# Reading a binder against a biotin carrier protein

What is the target? It is the biotin carboxyl carrier protein subunit of bacterial acetyl-CoA carboxylase, the part of the enzyme that carries biotin on a lysine side chain. The chain shown may be one domain of it.

Target sequence: MVELRVEADLAGAVWKLTATPGEALAEGDPILILESMKMEIPVESPCAAKLVALHVAEGEVVREGQLLATLTRD

Where does the binder sit? The site mixes strands and loops. Its nonpolar part includes the target's Leu10, Met37, Met39, Ile41, Pro42 and Pro46. Around these lie acidic residues, Asp9, Glu27, Glu40 and Glu44, with one basic neighbor, Lys38. The binder is a 77-residue miniprotein that meets this surface with helix 1 and helix 3.

Starting binder sequence: SKLERRRKIRLAIKIAMMIMTGIKGSKDKKEIEELMKILDNFVEQVKKDYPGDPLVNQLYKAYLEFKKEVEERLKKQ

The two are predicted to dock like this:
Amino acid sequence: MVELRVEADLAGAVWKLTATPGEALAEGDPILILESMKMEIPVESPCAAKLVALHVAEGEVVREGQLLATLTRD
Amino acid sequence: SKLERRRKIRLAIKIAMMIMTGIKGSKDKKEIEELMKILDNFVEQVKKDYPGDPLVNQLYKAYLEFKKEVEERLKKQ
């Protein structure tokens, strides 16, 4: 099991949490959507992985580099 | 690769947003006009490089609205 950190690559507000802890995700599957400058920007899983935890809530303002989610893969 | 393409698109969006932020923070009409020209050229190239990409389409839409707002702002000066 390899733990993966998913960090924000840009600042914004959490518009929607799209994945649920325990969910299996494929590469490119959305974990959550950030809103910034009127754009809805998905934060995507980098690979096939399982979502372990979400560290942010809908409506939360996040900064670049902020930990958003923890994934695991084999 | 699909992952590399996504990284490049997200970087392009981040760059466009940085330029837009610079325009919003500027009080110098010439600087605003120069930065808008840079933004115009950059967004045009991104659209050409990634035709049909949903996130690039969102960027283009946001850019058009931003451009309109800047043009209106410059009229008031």
């Amino acid at each position: 099991m390899v733990e993966l950190r998913v960090e924000a690559d840009l600042a914004g507000a959490v518009w929607k949490l799209t994945a649920t802890p325990g969910e299996a995700l494929a590469e490119g599957d959305p974990i959550l959507i950030l809103e910034s400058m009127k754009m809805e920007i998905p934060v995507e899983s980098p690979c096939a992985a399982k979502l372990v935890a979400l560290h942010v809530a809908e409506g939360e303002v996040v900064r670049e580099g902020q930990l958003l989610a923890t994934l695991t893969r084999d | 690769s699909k992952l590399e393409r996504r990284r490049k698109i997200r970087l392009a969006i981040k760059i466009a947003m940085m330029i837009m932020t610079g325009i919003k923070g500027s009080k110098d009409k010439k600087e605003i006009e120069e930065l808008m020209k840079i933004l115009d050229n950059f967004v045009e190239q991104v659209k050409k490089d990634y035709p049909g990409d949903p996130l690039v389409n969102q960027l283009y839409k946001a850019y058009l609205e931003f451009k309109k707002e800047v043009e209106e702002r410059l009229k008031k000066q």

How far can the answers be trusted? Structures and outcomes alike are computed, not measured; they are a model's likely but untested predictions. Each variant is compared with the template, meaning the best design so far.

## 1. L3Y

Leu3 lies near the start of the binder's helix 1, where it only grazes the target's Glu27 and Pro46. The replacement is a larger, aromatic tyrosine with a polar hydroxyl. Does L3Y do anything to binding at all?

Not really; it is predicted to be neutral, and the template stays as it is. Tyr3 does pack against more of the target: Glu27, Glu44, Ser45 and Pro46. Meanwhile the binder's Arg10 gains a salt bridge with Glu44 but loses its hydrogen bond to the backbone of Pro42. The gains and the loss may roughly cancel.

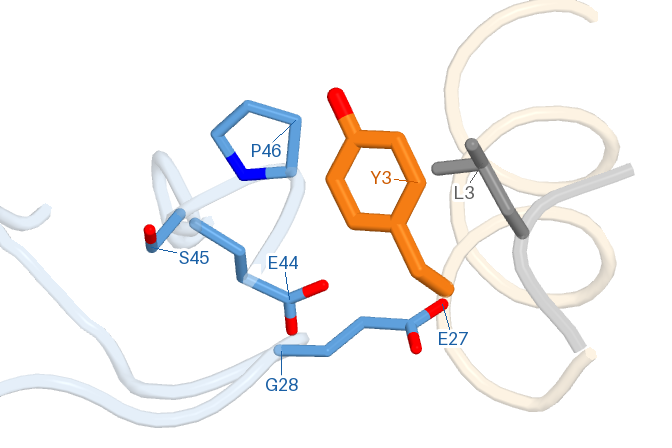
Close-up of L3Y, with the old side chain in gray, the new one in orange and target residues including Glu27, Glu44 and Pro46 in blue. Here and below, any dashes link polar atoms that lie close in one sampled model; some don't hold up in repeat predictions, and the text doesn't count them.

## 2. R6H

Arg6, one turn further along helix 1, forms a salt bridge with the target's Glu44. Histidine is shorter and carries little positive charge near neutral pH. Weaker or stronger: the binder with R6H?

Weaker, by prediction, so the template keeps Arg6. His6 still packs against Glu44, but the salt bridge is gone. Losing a full positive charge beside an acidic residue is the probable reason.

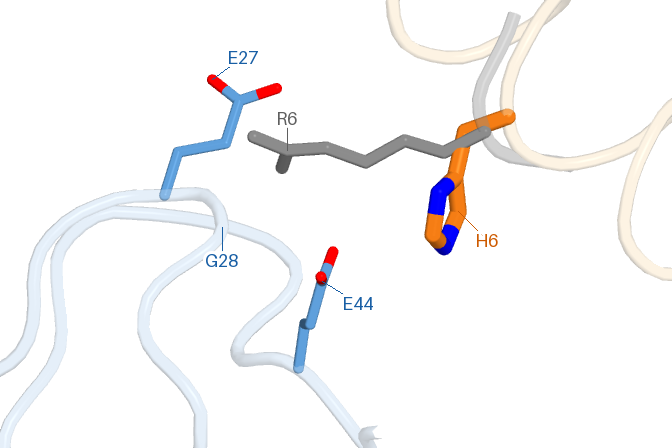
Close-up of R6H beside the target's Glu27, Gly28 and Glu44.

## 3. R10I

Arg10, also on helix 1, makes a salt bridge with the target's Asp9 and a hydrogen bond to the backbone of Pro42. Isoleucine can do neither. Would you expect R10I to help this binder engage the target?

Yes, it is predicted to help, and the variant becomes the new template. Ile10 packs against Asp9, while neighboring binder residues take up polar contacts: Arg6 now bonds to the backbone of Pro42 and packs on Glu44, and Lys14 bonds to the backbone of Asp9. Perhaps one arginine fewer leaves the remaining basic side chains freer to engage this acidic edge.

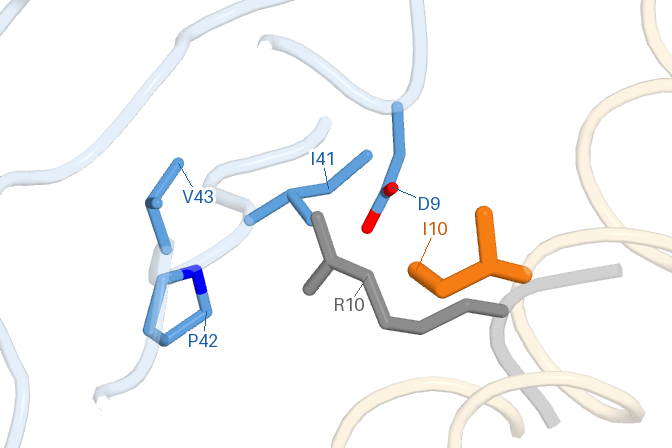
Close-up of R10I with the target's Asp9, Ile41, Pro42 and Val43.

## 4. L3F/I10V

Two helix 1 residues change together. Leu3 barely reaches the target's Glu27, and Ile10 packs against Asp9. Phenylalanine brings an aromatic ring to position 3, and valine trims position 10 slightly. Does L3F/I10V compromise recognition of the target?

Yes, recognition is predicted to be compromised, and the template is unchanged. Phe3 packs on Pro46, and Val10 still packs on Asp9, so the contacts do not explain the loss. Nor can it be assigned to either replacement, since they are tried only as a pair.

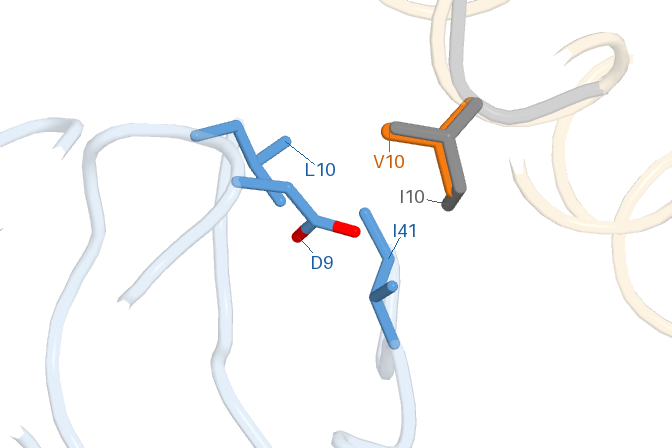
Close-up of I10V with the target's Asp9, Leu10 and Ile41.

## 5. R6T/L59F

Arg6 now has a salt bridge with the target's Glu44 and a hydrogen bond to the backbone of Pro42. Across on helix 3, Leu59 packs against Met39. The replacements are a short, uncharged threonine and a bulkier, aromatic phenylalanine. What happens to binding if we go with R6T/L59F?

Binding is predicted to get much weaker, so neither replacement is kept. Thr6 has no lasting contact with the target, while Phe59 still packs on Met39. The missing arginine charge probably contributes, but the pair alone cannot show how much of the damage belongs to each position.

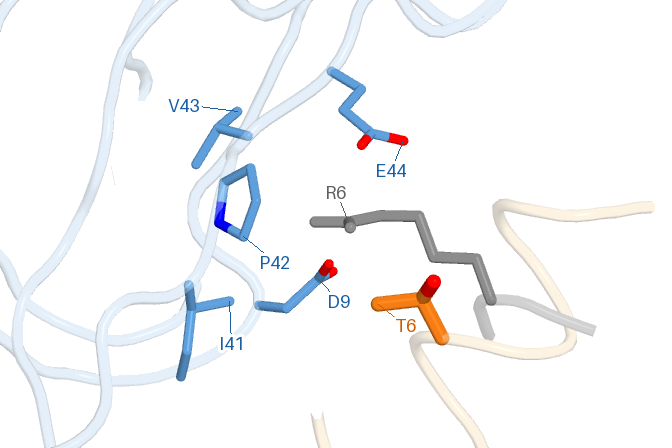
Close-up of R6T with target residues including Asp9, Pro42 and Glu44.

## 6. M17E/Q58N

Met17, in the middle of the helix 1 face, packs on the target's Leu10, Ser36, Met37 and Met39. Gln58 on helix 3 packs on Glu40 and bonds to its backbone. One replacement introduces a negative charge; the other shortens a polar side chain. Does M17E/Q58N do anything to binding at all?

Yes, it is predicted to weaken it, and the template stands. Glu17 gains a hydrogen bond to Ser36 but no longer packs on Leu10, and Asn58 keeps only the backbone bond. A charge placed among methionines is a plausible cost, though the two changes are not separated.

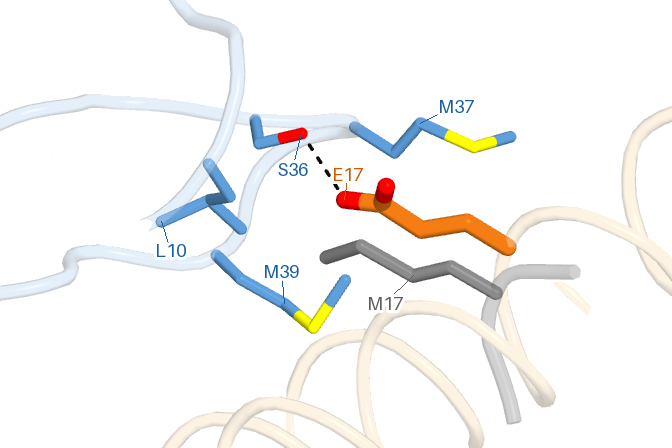
Close-up of M17E with the target's Leu10, Ser36, Met37 and Met39.

## 7. G25A

Gly25 sits at the far end of helix 1 and makes no steady contact with the target. Alanine adds a single methyl group. Weaker or stronger: the binder with G25A?

Neither; the predicted binding is about the same, and the template keeps its glycine. Ala25 does not touch the target either, which fits the lack of effect.

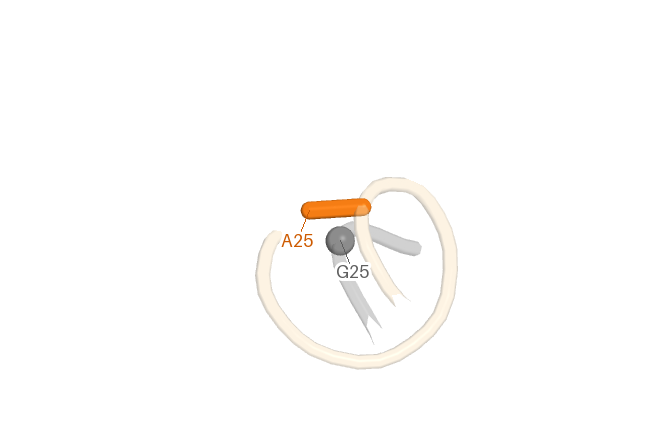
Close-up of G25A, where no target residue is close enough to be drawn.

## 8. R6L/M17G

Here Arg6, with its salt bridge to the target's Glu44 and its bond to the Pro42 backbone, becomes leucine. Met17, packed on Leu10, Ser36, Met37 and Met39, becomes glycine, which has no side chain beyond a hydrogen. Would you expect R6L/M17G to help this binder engage the target?

No, it is predicted to hinder engagement, and the template is not replaced. Leu6 packs on Glu44 without any charge pairing, and Gly17 hardly meets Met37. New contacts appear elsewhere, including a salt bridge from the binder's Arg7 to Asp9, yet they do not make up the difference. Lost charge and lost nonpolar surface are both likely factors, in unknown proportion.

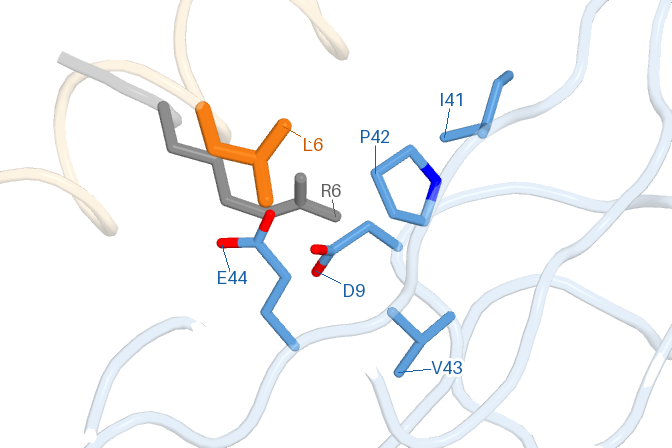
Close-up of R6L with target residues including Asp9, Pro42 and Glu44.

## 9. K24A

Lys24, near the end of helix 1, just brushes the target's Met37. Alanine removes both its length and its charge. Does K24A compromise recognition of the target?

No, recognition is predicted to be essentially unaffected, and the template remains. Ala24 has no steady contact with the target. As the lysine has so little contact to lose, a neutral result is unsurprising.

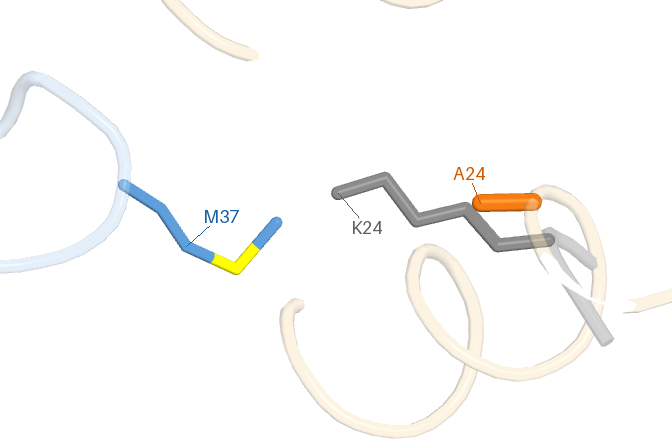
Close-up of K24A near the target's Met37.

## 10. K2R/K76A

Lys2, at the start of helix 1, scarcely meets the target's Glu27. Lys76, at the end of helix 3, meets nothing on the target. One replacement keeps the positive charge; the other removes it. What happens to binding if we go with K2R/K76A?

It is predicted to improve, and both replacements enter the template. Arg2 forms a salt bridge with the target's Glu44, while Ala76 stays clear of the interface. The new charge pairing makes position 2 the likelier source of the gain, but neither change is tested alone.

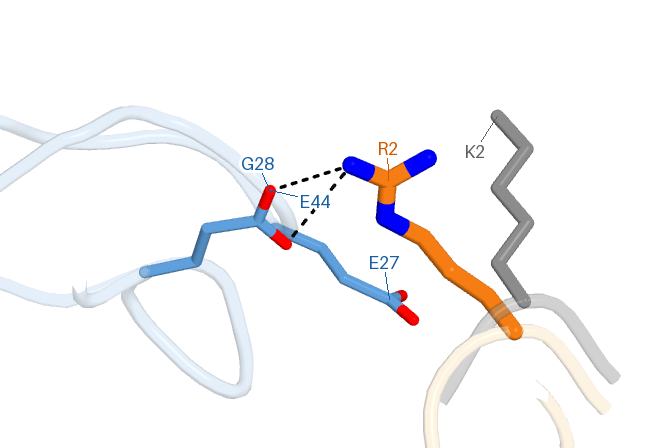
Close-up of K2R with the target's Glu27, Gly28 and Glu44.

## 11. L59F

Leu59 on helix 3 packs against the target's Met39. This time phenylalanine arrives there alone, with Arg6 intact. Does L59F do anything to binding at all?

Yes, it is predicted to weaken it greatly, so Leu59 stays in the template. Phe59 packs on the same Met39, but the binder's Arg6 loses its salt bridge with Glu44. The larger ring may fit poorly here, although the contacts alone do not account for so large a drop.

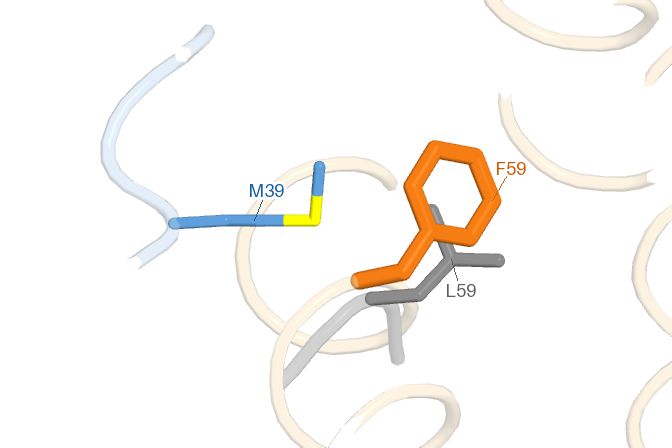
Close-up of L59F against the target's Met39.

## 12. I10R

Ile10 packs on the target's Asp9, with Arg2 and Arg6 close by on the same helix. The replacement returns an arginine to this position. Weaker or stronger: the binder with I10R?

Weaker, according to the prediction, and the template keeps isoleucine. Arg10 recovers a salt bridge with Asp9 and a bond to the backbone of Pro42. In exchange, Arg2 loses its salt bridge with Glu44, and Arg6 loses both its salt bridge with Asp9 and its Pro42 bond. The arginines seem to compete for the same few partners.

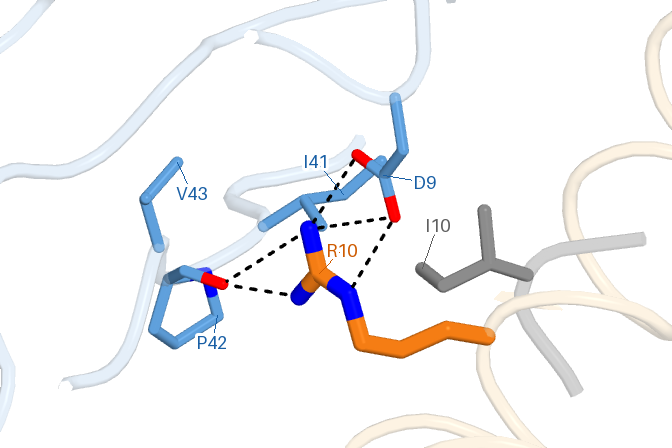
Close-up of I10R with the target's Asp9, Ile41, Pro42 and Val43.

## 13. I10Y

The same Ile10, still packed on the target's Asp9, now gives way to tyrosine, which is larger, aromatic and partly polar. Would you expect I10Y to help this binder engage the target?

No, it is predicted to hinder engagement badly, and the template does not change. Tyr10 packs on Ile41 and bonds to the backbone of Pro42, but Arg6 loses its contacts with Asp9 and the Pro42 backbone, and Lys14 loses its bond to the backbone of Asp9. The bulkier side chain probably disturbs its basic neighbors.

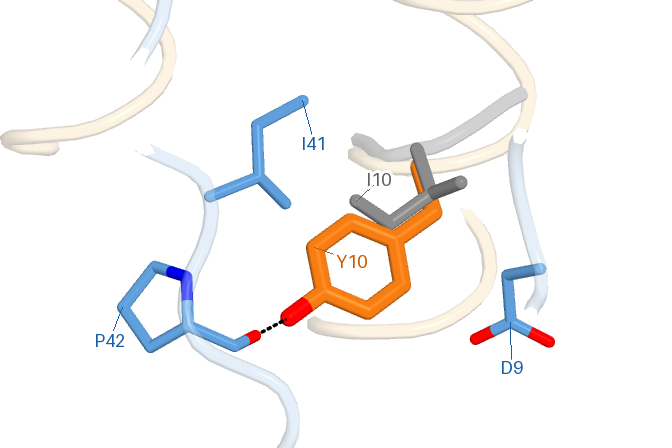
Close-up of I10Y with the target's Asp9, Ile41 and Pro42.

## 14. L55F

Leu55, at the start of the helix 3 contact surface, packs on the target's Ile41. Phenylalanine is also nonpolar, but bulkier and flat. Does L55F compromise recognition of the target?

Yes, recognition is predicted to be severely compromised, and leucine stays in the template. Phe55 packs on Pro42 instead of Ile41. Poor accommodation of the extra bulk is possible, but this modest shift in contacts does not explain the size of the loss.

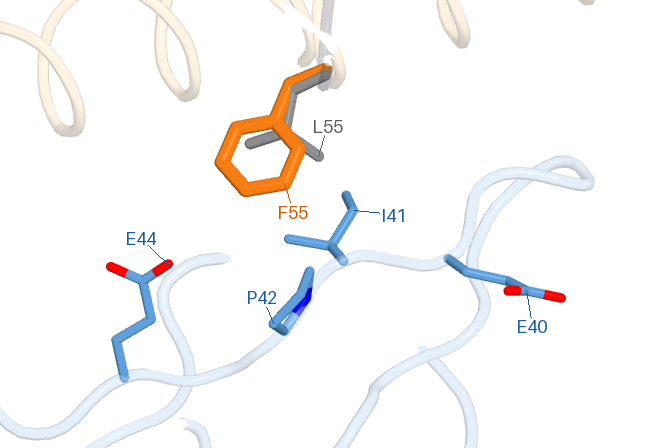
Close-up of L55F with the target's Glu40, Ile41, Pro42 and Glu44.

## 15. Q58H

Gln58 on helix 3 packs on the target's Met39 and Glu40 and makes a hydrogen bond to the backbone of Glu40. Histidine is also polar, but has a ring. What happens to binding if we go with Q58H?

Binding is predicted to get much weaker, so the template retains glutamine. His58 packs only on Glu40; the backbone bond and the Met39 contact both disappear. The binder's Ala62 picks up packing on Met39, without rescuing the design. The lost hydrogen bond is a likely part of the cost.

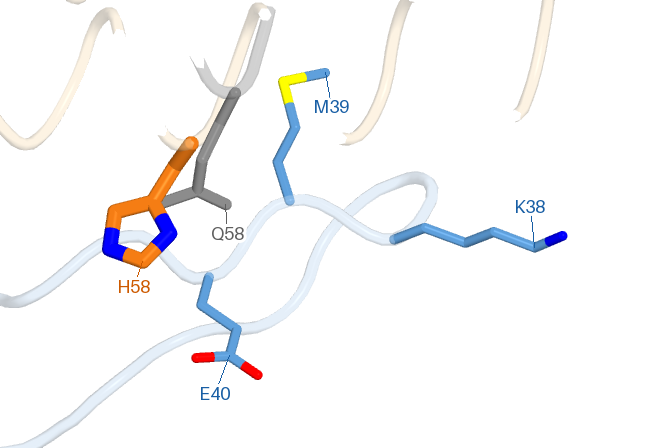
Close-up of Q58H with the target's Lys38, Met39 and Glu40.

## 16. R6E/M17Y

Arg6 now forms salt bridges with both Asp9 and Glu44 of the target and bonds to the backbone of Pro42. Met17 packs on Leu10, Ser36 and Met37. Glutamate reverses the first residue's charge, and tyrosine puts a bulky aromatic ring in place of the second. Does R6E/M17Y do anything to binding at all?

Yes, it is predicted to weaken it drastically, and the template is untouched. The model cannot place either new side chain against the target with confidence, so no new contacts can be described. Negative charge facing two acidic residues should repel, but the share due to Tyr17 is unknown.

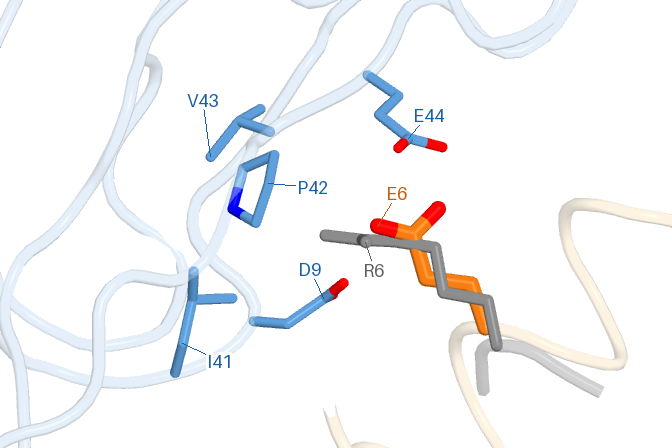
Close-up of R6E with target residues including Asp9, Pro42 and Glu44.

## 17. M17V

Met17 packs on the target's Leu10, Ser36 and Met37. Valine is shorter and branched, but still nonpolar. Weaker or stronger: the binder with M17V?

Stronger, the model predicts, and valine enters the template. Val17 keeps all three contacts and adds Met39. Nearby, the binder's Leu3 packs on Glu27, and Arg7 forms a salt bridge with it. There are losses too: Arg2 gives up its salt bridge with Glu44, and Arg6 its bonds to Asp9 and the Pro42 backbone. A compact nonpolar side chain seems to suit this spot.

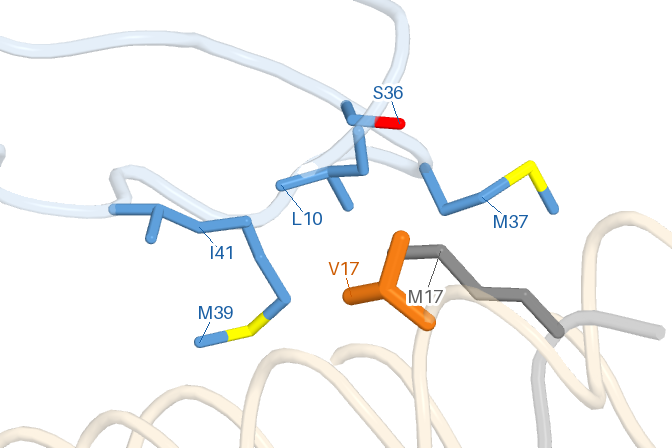
Close-up of M17V with target residues including Leu10, Ser36, Met37 and Met39.

## Which design comes out on top?

The last template, carrying K2R, R10I, M17V and K76A, is the overall best, and its predicted binding is far better than the starting design's.

Final binder sequence: SRLERRRKIILAIKIAVMIMTGIKGSKDKKEIEELMKILDNFVEQVKKDYPGDPLVNQLYKAYLEFKKEVEERLKAQ

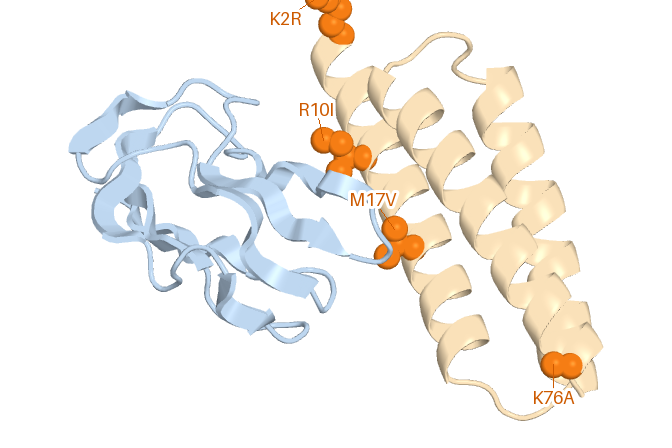
The whole final complex, with the target in pale blue, the binder in pale orange and the side chains that differ from the start as orange spheres.

## What does this target want from a binder?

The predictions favor a nonpolar center with positive charge around part of its rim. On helix 1, position 17 does best with valine. Glutamate, glycine and tyrosine appear there only in losing pairs, so the case against each is suggestive. Position 10 favors isoleucine over arginine and, more strongly, over tyrosine; valine there remains unresolved. Ile13 and Met20 also pack on the target's methionines, but are never varied.

Position 6 favors arginine facing Glu44: histidine alone is worse, and every pair that removes this arginine loses too. In the final model Arg7 pairs with Glu27 and Lys14 with Asp9, so basic side chains look sensible there, though neither is tested. Arginine at position 2 comes with a gain, but its salt bridge is absent from the final model, and its credit is shared with K76A.

On helix 3, the predictions favor leucine at positions 55 and 59, where phenylalanine is costly, and glutamine at 58, where histidine is. Glu65 pairs with the target's Lys38, a reasonable place for negative charge, but likewise untested.

What is best avoided? Mainly aromatic bulk at positions 10, 55 and 59, loss of positive charge at position 6, and an extra arginine at position 10 competing with its neighbors. Positions 24 and 25 tolerate alanine, so they offer little leverage in these predictions.